Target, a phosphomevalonate dehydratase small subunit-like domain-containing protein from Burkholderiales: MNRDLPVLRALRSLPDKVVGEALVSNDAISMRYDVDASTGKVVRPSHDLYGQSISGKVLIFKNTKGGVATGWALLNLKSRGTAPIALVCDTTNPVFVQGAALAGLPIMDGFRESPRSAVRTGDVVELDGISGELKVLRRGAGGQ

Starting binder, a nanobody: EVQLVESGGGLVQAGGSLRLSCVASGIDIDKDFMAWYRQPPGNERDWVATIFEDFINYADSVKGRFTVSRDNAKNTLYLQMNSLEPEDTATYYCWDNFDDIWGQGTLVTVSS

Computed backbone of the complex, before any changes:
């Protein structure tokens, strides 16, 4: 049956409803060190998103790397117009959540099952910050 | 066959306005996730805006100045660009998520 596209629920989310294209990583990411703020591209060669831009994506990843500066790096991306439109993490930290809130970026974490296994790059996803739900609305062109 | 054809580009003075069109065939634009991108001369393609149903997202650099809309009867996606700046100079592309199809682009040049 085709009605069973994934619906996942976060433990923590910030208010807003967002629909966007998913970009999925199985790695941790440092907004300060792994991403070029002027382009939004992942510039660390060992990262599984190397060469791809996070700009305008629903970025789905393992967790943030680095200390408190990673929250400020997110604000820098936002000010340059290269930030993702939403963030979905397995885990996060309070400073990064504060950075996302200040930047006006929806963020979700604390899913019972990792969204990285249910969502594929290219999928169209909806994040509902009030309900805490992440839904796959449509599989992308490369989906199965 | 899915095809996307952009038009409406041209030369405009800073502070001016321009409306781009993307005529689609082979898909219903009101049921697809679509986007505008732009490629400044000598640079990589940058995201501008996305639209799916009633959900529209804009890059912060264009928010408040650019507006995406659709005319379903003409199967056409629009990008209204107001308060244009020289930094908006680029070739503008529309993109369709479902088939991963790009148009050929339309050049916008903003002079000071």
């Amino acid at each position: 049956m085709n009605r069973d596209l994934p619906v996942l629920r976060a433990l923590r989310s910030l208010p807003d409803k967002v629909v966007g294209e998913a970009l999925v990583s199985n790695d941790a990411i440092s907004m300060r060190y792994d991403v070029d703020a002027s382009t939004g591209k992942v510039v660390r060669p060992s990262h599984d998103l190397y060469g791809q831009s996070i700009s305008g994506k629903v970025l789905i990843f393992k967790n943030t790397k680095g200390g408190v500066a990673t929250g400020w790096a997110l604000l820098n991306l936002k000010s340059r117009g290269t930030a993702p439109i939403a963030l979905v993490c397995d885990t996060t930290n309070p400073v990064f959540v504060q950075g996302a809130a200040l930047a006006g970026l929806p963020i979700m974490d604390g899913f019972r099952e990792s969204p990285r296994s249910a969502v594929r790059t290219g999928d169209v996803v909806e994040l509902d910050g009030i309900s805490g739900e992440l839904k796959v609305l449509r599989r992308g062109a490369g989906g199965q | 066959e899915v095809q996307l054809v952009e038009s409406g580009g041209g030369l405009v003075q800073a502070g001016g306005s321009l409306r781009l069109s993307c005529v689609a065939s082979g898909i219903d634009i009101d049921k697809d996730f679509m986007a505008w991108y732009r490629q400044p001369p000598g640079n990589e393609r940058d995201w501008v805006a996305t639209i799916f149903e009633d959900f529209i997202n804009y890059a912060d650099s264009v928010k408040g100045r650019f507006t995406v809309s659709r005319d379903n009867a003409k199967n056409t996606l629009y990008l209204q660009m107001n308060s244009l700046e020289p930094e908006d100079t680029a070739t503008y592309y529309c993109w369709d998520n479902f088939d991963d199809i790009w148009g050929q682009g339309t050049l916008v040049t903003v002079s000071s």

The site centres on target strands carrying hydrophobic Val19, Val124 and Leu137, flanked by charged Lys17, Glu21, Glu126 and Arg138. All three binder CDR loops meet this surface, while the framework reaches target Lys41 and Lys78. Numbering is sequential along each chain, not an antibody scheme. All structures and binding outcomes here are computed, not measured. Each design is compared with the parent sequence, the best so far, which changes only where stated.

Does Asn57Val + Ala59Ser + Phe98Asp make the binder stickier?

Result: No, it is predicted to be far less sticky, with no reliable placement. Valine cannot replace the hydrogen bond from CDR2's Asn57 to the target's Val19 backbone, and CDR3 loses the ring lying against target Arg138. Either may matter; Ala59 only grazes target Gly81.

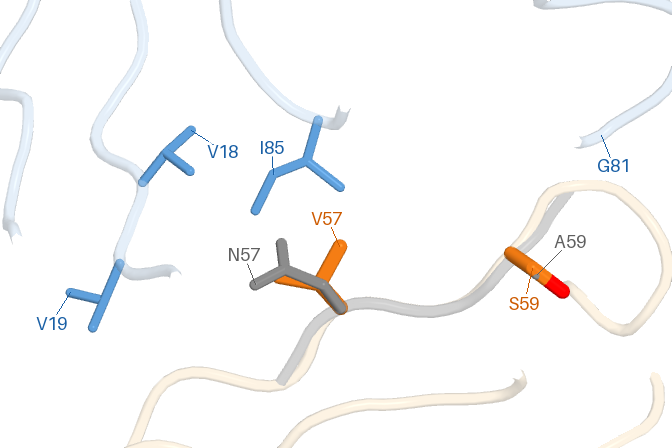
Asn57Val and Ala59Ser overlaid on the parent pose near target Val19, Gly81 and Ile85, with old side chains gray, new ones orange and target residues blue. These views use one predicted model apiece and draw its polar contacts as dashes; the text goes by what most predictions agree on, which may be fewer bonds.

Does Phe55Leu + Asn57Ser + Asn97Gln weaken or strengthen the grip?

Result: It greatly weakens the predicted grip, leaving the pose uncertain. In the parent sequence, Phe55 covers target Lys17 and Val19, while Asn57 and Asn97 bond to the target backbone at Val19 and Gly122. Disturbing these together may be too much.

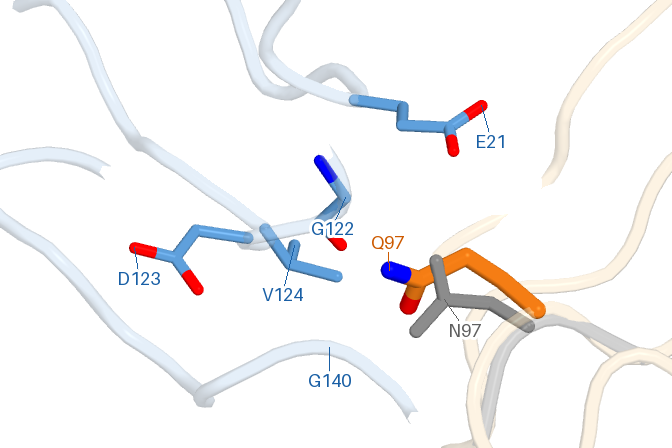
Asn97Gln overlaid on the parent pose near target Glu21 and Gly122.

True or false: Phe33Leu + Phe55Leu + Asn97Gln strengthens binding?

Result: False; predicted binding gets weaker. CDR1's Phe33 rests on target Gly20, Glu21 and Val124. Replacing both rings may reduce hydrophobic coverage, but no dependable pose confirms this.

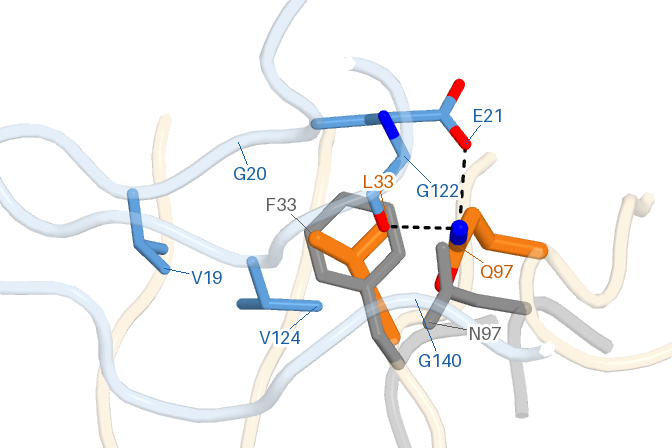
Phe33Leu and Asn97Gln near target Glu21, Gly122 and Val124.

Does Asp32Glu + Phe98Arg help or hurt?

Result: It helps predicted binding, and this design becomes the parent sequence. The longer Glu32 keeps the salt bridge to target Arg138. Arg98 gives up the ring's contact there and merely brushes target Ala141. Binder Asn97 gains a hydrogen bond to target Glu21, a possible source of the benefit.

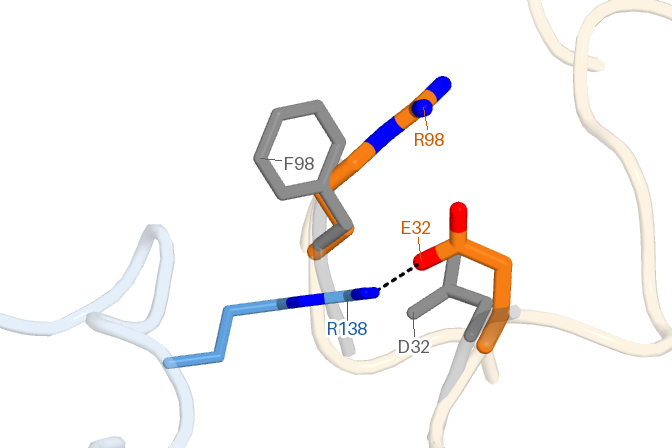
Asp32Glu and Phe98Arg with target Arg138.

Does Phe55Leu + Asn57Ser + Asn97Gln make this new parent sequence stickier?

Result: No, it is again predicted to be far less sticky, and cannot be placed with confidence. Glu32 and Arg98 apparently do not compensate for altering the Phe55 ring and both backbone-bonding asparagines.

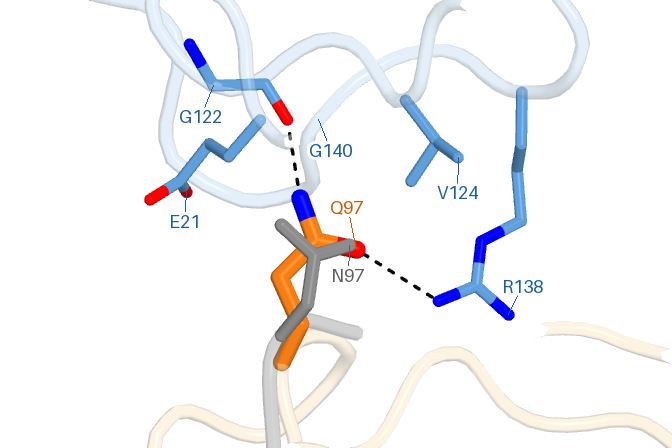
Asn97Gln near target Glu21, Gly122 and Arg138.

Does Phe33Leu + Thr50Asn + Asn57Ser weaken or strengthen the grip?

Result: It strengthens the predicted grip, and all three mutations carry forward. Leu33 covers the same target residues as phenylalanine. Ser57 loses the bond to target Val19, but CDR2's Asn50 bonds to the target's Gly56 backbone, whereas threonine has no steady contact. Binder Asn97 also gains a bond to target Arg138. The new bonds plausibly outweigh the loss.

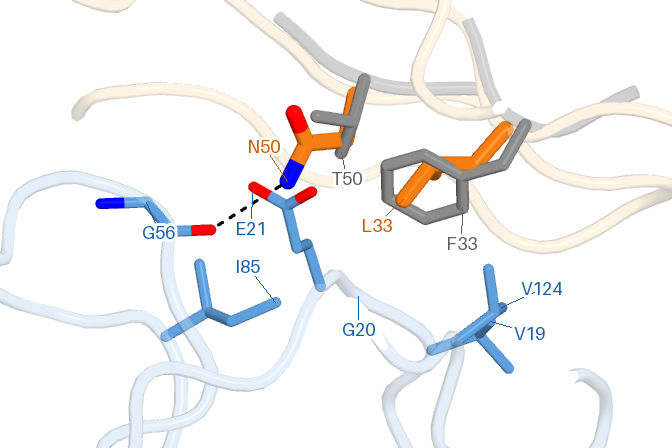
Phe33Leu and Thr50Asn near target Gly20, Glu21, Gly56 and Val124.

True or false: Leu33Phe + Trp95Phe strengthens binding?

Result: False; predicted binding gets weaker. Position 33 keeps its partners, but CDR3's smaller Phe95 scarcely reaches target Glu21, which tryptophan lies against. Binder Asn50 also loses its bond to target Gly56. Either loss could contribute.

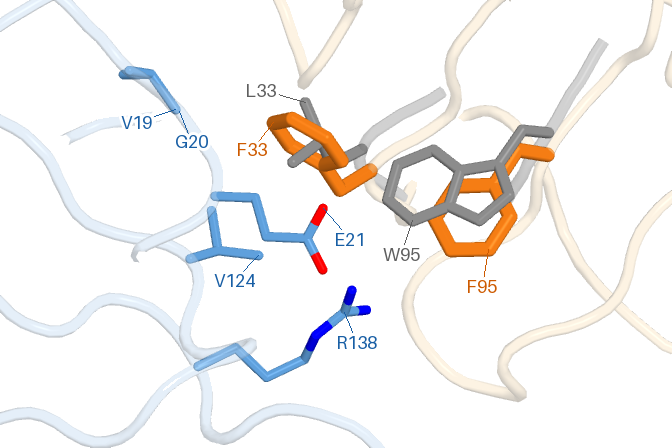
Leu33Phe and Trp95Phe near target Gly20, Glu21 and Val124.

Does Phe55Leu + Asn97Gln help or hurt?

Result: It helps predicted binding, and both mutations join the parent sequence. Gln97 keeps the bonds to target Glu21, Arg138 and Gly122, and its longer chain also rests against Glu21. Leu55 stays on target Val19 and trades Lys17 for Glu126. Binder Asn50 shifts its bond to the target's Val19 backbone, while framework Glu44 loses its salt bridge to target Lys41. This pair also appears in earlier losing designs, so its value probably depends on its neighbours.

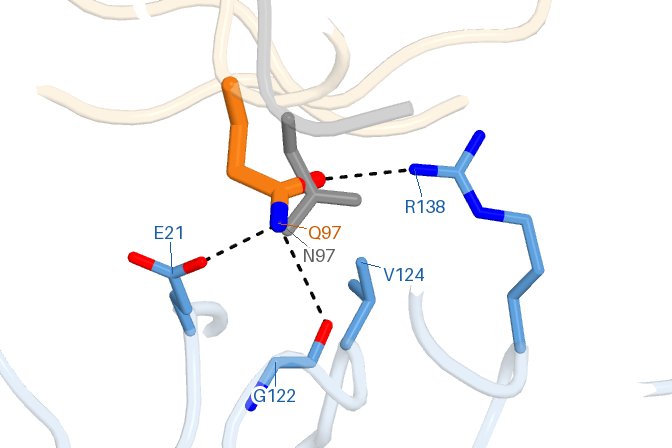
Asn97Gln with target Glu21, Gly122, Val124 and Arg138.

Does Phe52Trp + Leu55Glu make the binder stickier?

Result: No, it is predicted to be far less sticky. CDR2's Trp52 keeps contact with target Val124, Leu137 and Arg138 and adds Val19, which binder Asn50 no longer lies against. Glu55 forms a salt bridge with target Lys17 but sits near Glu126, so repulsion may outweigh that attraction.

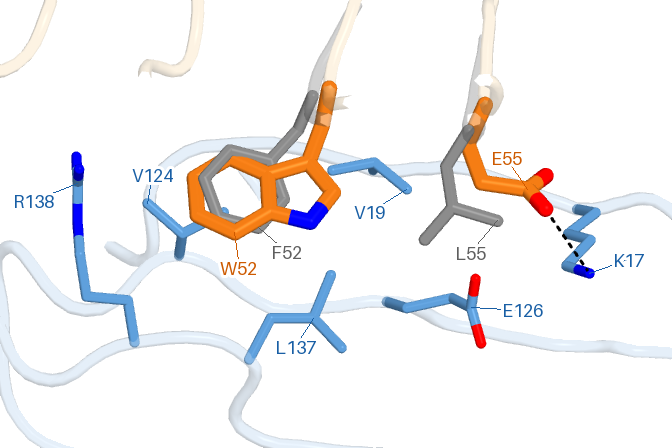
Phe52Trp and Leu55Glu near target Lys17, Val19, Glu126 and Leu137.

Does Asp30Glu + Ile56Thr + Gln97Asn weaken or strengthen the grip?

Result: It weakens the predicted grip. Binder positions 30 and 56 have little or no target contact either way. Asn97 keeps its hydrogen bonds but loses the close fit against target Glu21, a plausible cost even though binder Trp95 gains contact there.

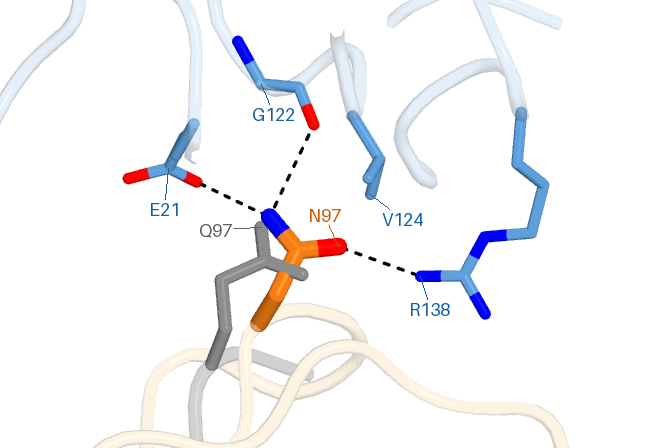
Gln97Asn near target Glu21, Gly122 and Arg138.

True or false: Asn50Thr + Gln97Asn strengthens binding?

Result: False; predicted binding gets much weaker, and the pose is unresolved. The previous design holds its pose with Asn97, so suspicion falls on removing Asn50 and its bond to the target's Val19 backbone.

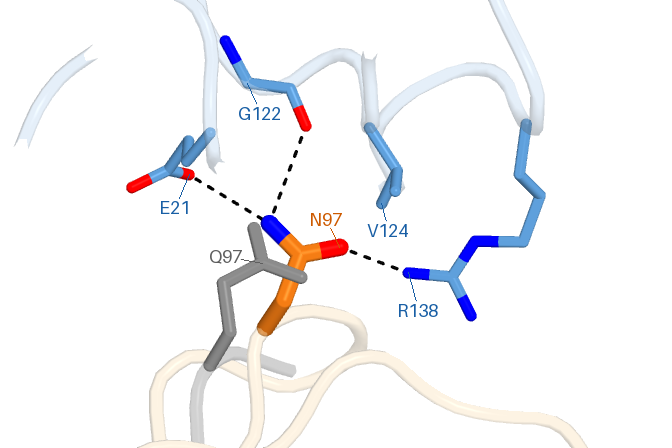
Gln97Asn with target Glu21, Val124 and Arg138.

Does Phe52Val + Leu55Glu + Ser57His help or hurt?

Result: It hurts predicted binding badly, with no trustworthy placement. Valine shrinks the cover over target Val124 and Leu137, and glutamate may repel target Glu126. Bulky histidine replaces Ser57, which in this parent sequence bonds to the target's Val19 backbone. These effects cannot be separated.

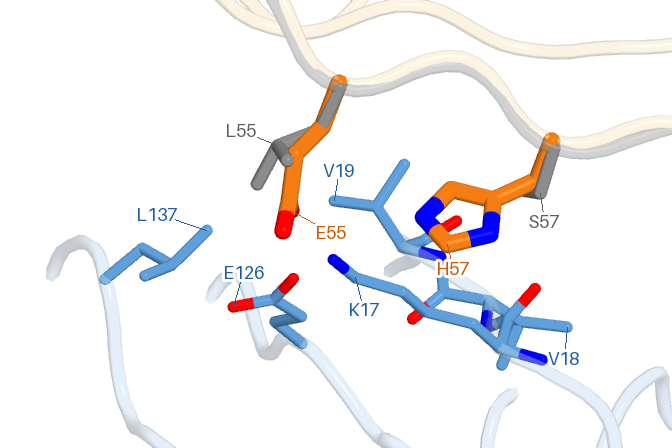
Leu55Glu and Ser57His overlaid on the parent pose near target Val18, Val19 and Glu126.

Does Lys31Glu + Leu33Tyr + Gln97Glu make the binder stickier?

Result: No, it is predicted to be far less sticky, and its position is uncertain. Glu97 would put negative charge beside target Glu21, and Tyr33 may crowd the same area. Lys31 bonds to target Arg138 through its backbone, so that contact says little about its replacement.

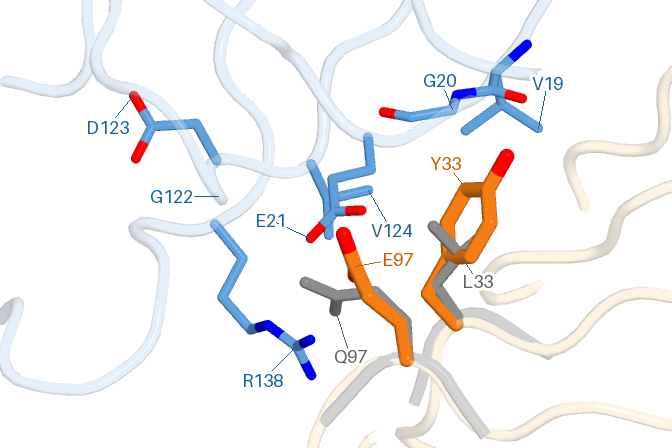
Leu33Tyr and Gln97Glu overlaid on the parent pose near target Glu21, Val124 and Arg138.

Does Phe52Gly + Leu55Tyr weaken or strengthen the grip?

Result: It greatly weakens the predicted grip, and no clear pose emerges. Glycine removes the ring covering target Val124 and Leu137, and tyrosine at 55 apparently cannot make up for it.

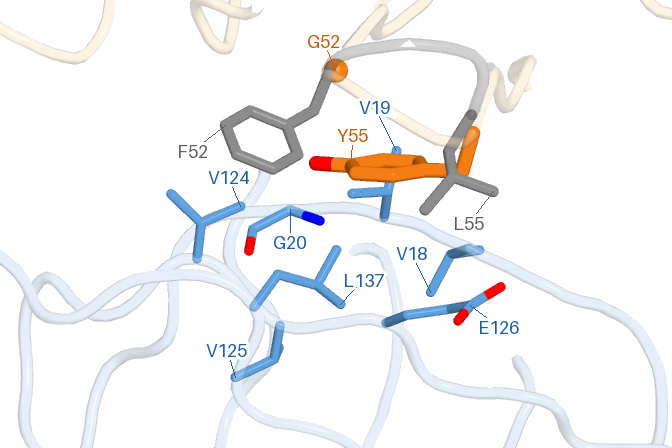
Phe52Gly and Leu55Tyr overlaid on the parent pose near target Val19, Val124 and Leu137.

True or false: Leu33Gly + Ser57Gly strengthens binding?

Result: False; predicted binding gets much weaker, without a settled pose. The binder loses the side chains meeting target Gly20, Glu21, Val124 and Val18, and glycine may also loosen both loops.

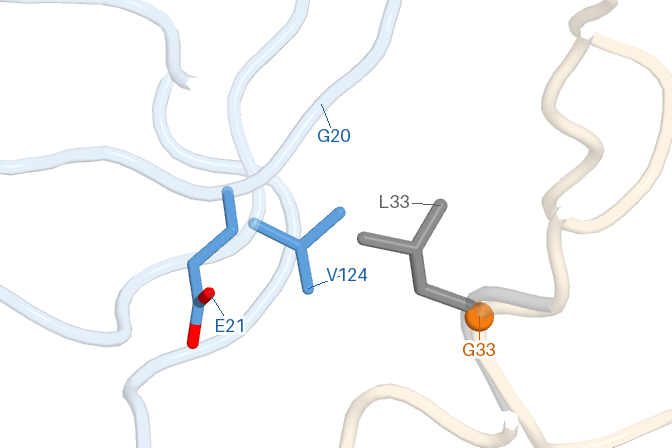
Leu33Gly overlaid on the parent pose near target Gly20, Glu21 and Val124.

Does Asn50Thr + Phe52Tyr help or hurt?

Result: It hurts predicted binding badly, and placement is again unreliable. Threonine removes the amide bonding to target Val19, while tyrosine would bring a hydroxyl to a largely hydrophobic patch. Either could be responsible.

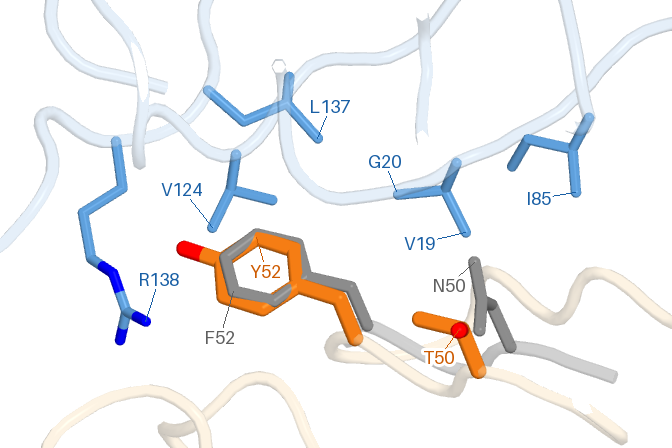
Asn50Thr and Phe52Tyr near target Val19, Val124 and Leu137.

Does Phe52Trp + Leu55Ser + Ser57Gln make the binder stickier?

Result: No, it is predicted to be less sticky. Trp52 still covers the hydrophobic patch, Ser55 bonds to the target's Val19 backbone, and framework Glu44 regains its salt bridge. However, binder positions 50 and 57 lose their bonds to Val19, with Asn50 returning to target Gly56, and binder Lys31 loses its bond to target Arg138. The losses seem to dominate.

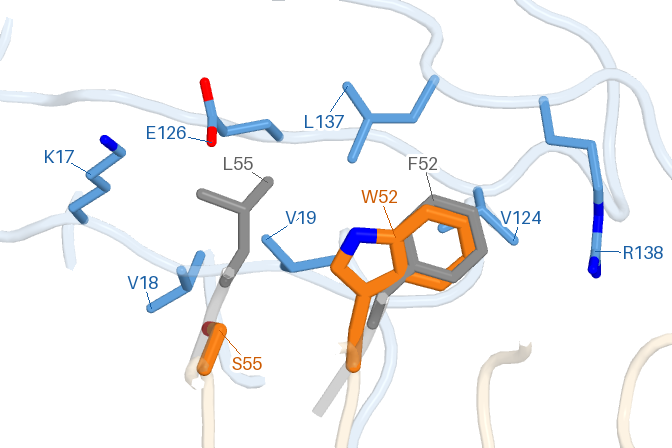
Phe52Trp and Leu55Ser near target Val19, Val124, Leu137 and Arg138.

The best design is Asp32Glu + Phe33Leu + Thr50Asn + Phe55Leu + Asn57Ser + Asn97Gln + Phe98Arg. It has a confidently modelled interface and is predicted to bind far better than the start.

Final sequence: EVQLVESGGGLVQAGGSLRLSCVASGIDIDKELMAWYRQPPGNERDWVANIFEDLISYADSVKGRFTVSRDNAKNTLYLQMNSLEPEDTATYYCWDQRDDIWGQGTLVTVSS

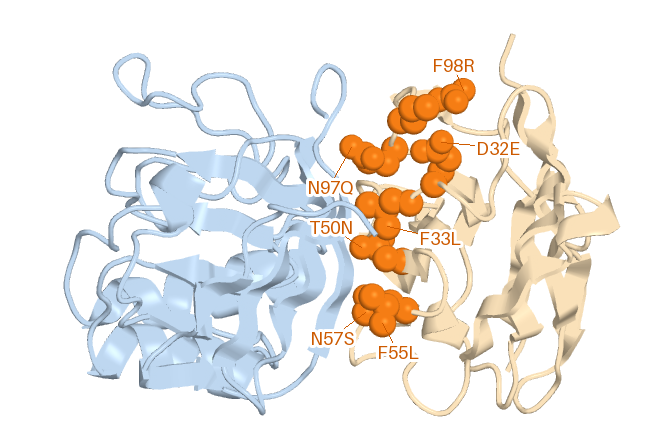
The whole final complex, with the target pale blue, the binder pale orange and side chains that differ from the start as orange spheres.

The predictions favor hydrophobic cover over the target strands, bordered by neutral hydrogen-bonding groups. The cover comes from binder Leu33 over target Gly20, Glu21 and Val124, Phe52 over Val124 and Leu137, and Leu55 against Val19. An amide at binder position 50 and a small serine at 57 engage the target's Val19 backbone, while glutamine at 97 spans target Glu21, Gly122 and Arg138. Acidic binder residues at 32 and 60 pair with target Arg138 and Lys78, and framework Trp47 rests on target Gly56 and Ile85.

The predictions disfavor glutamate at binder positions 55 or 97, close to target acids, as well as glycine at 33, 52 or 57, any tested replacement of Phe52, and returning Asn50 to threonine. Because every design changes several residues, these preferences are inferences that hold best in combination.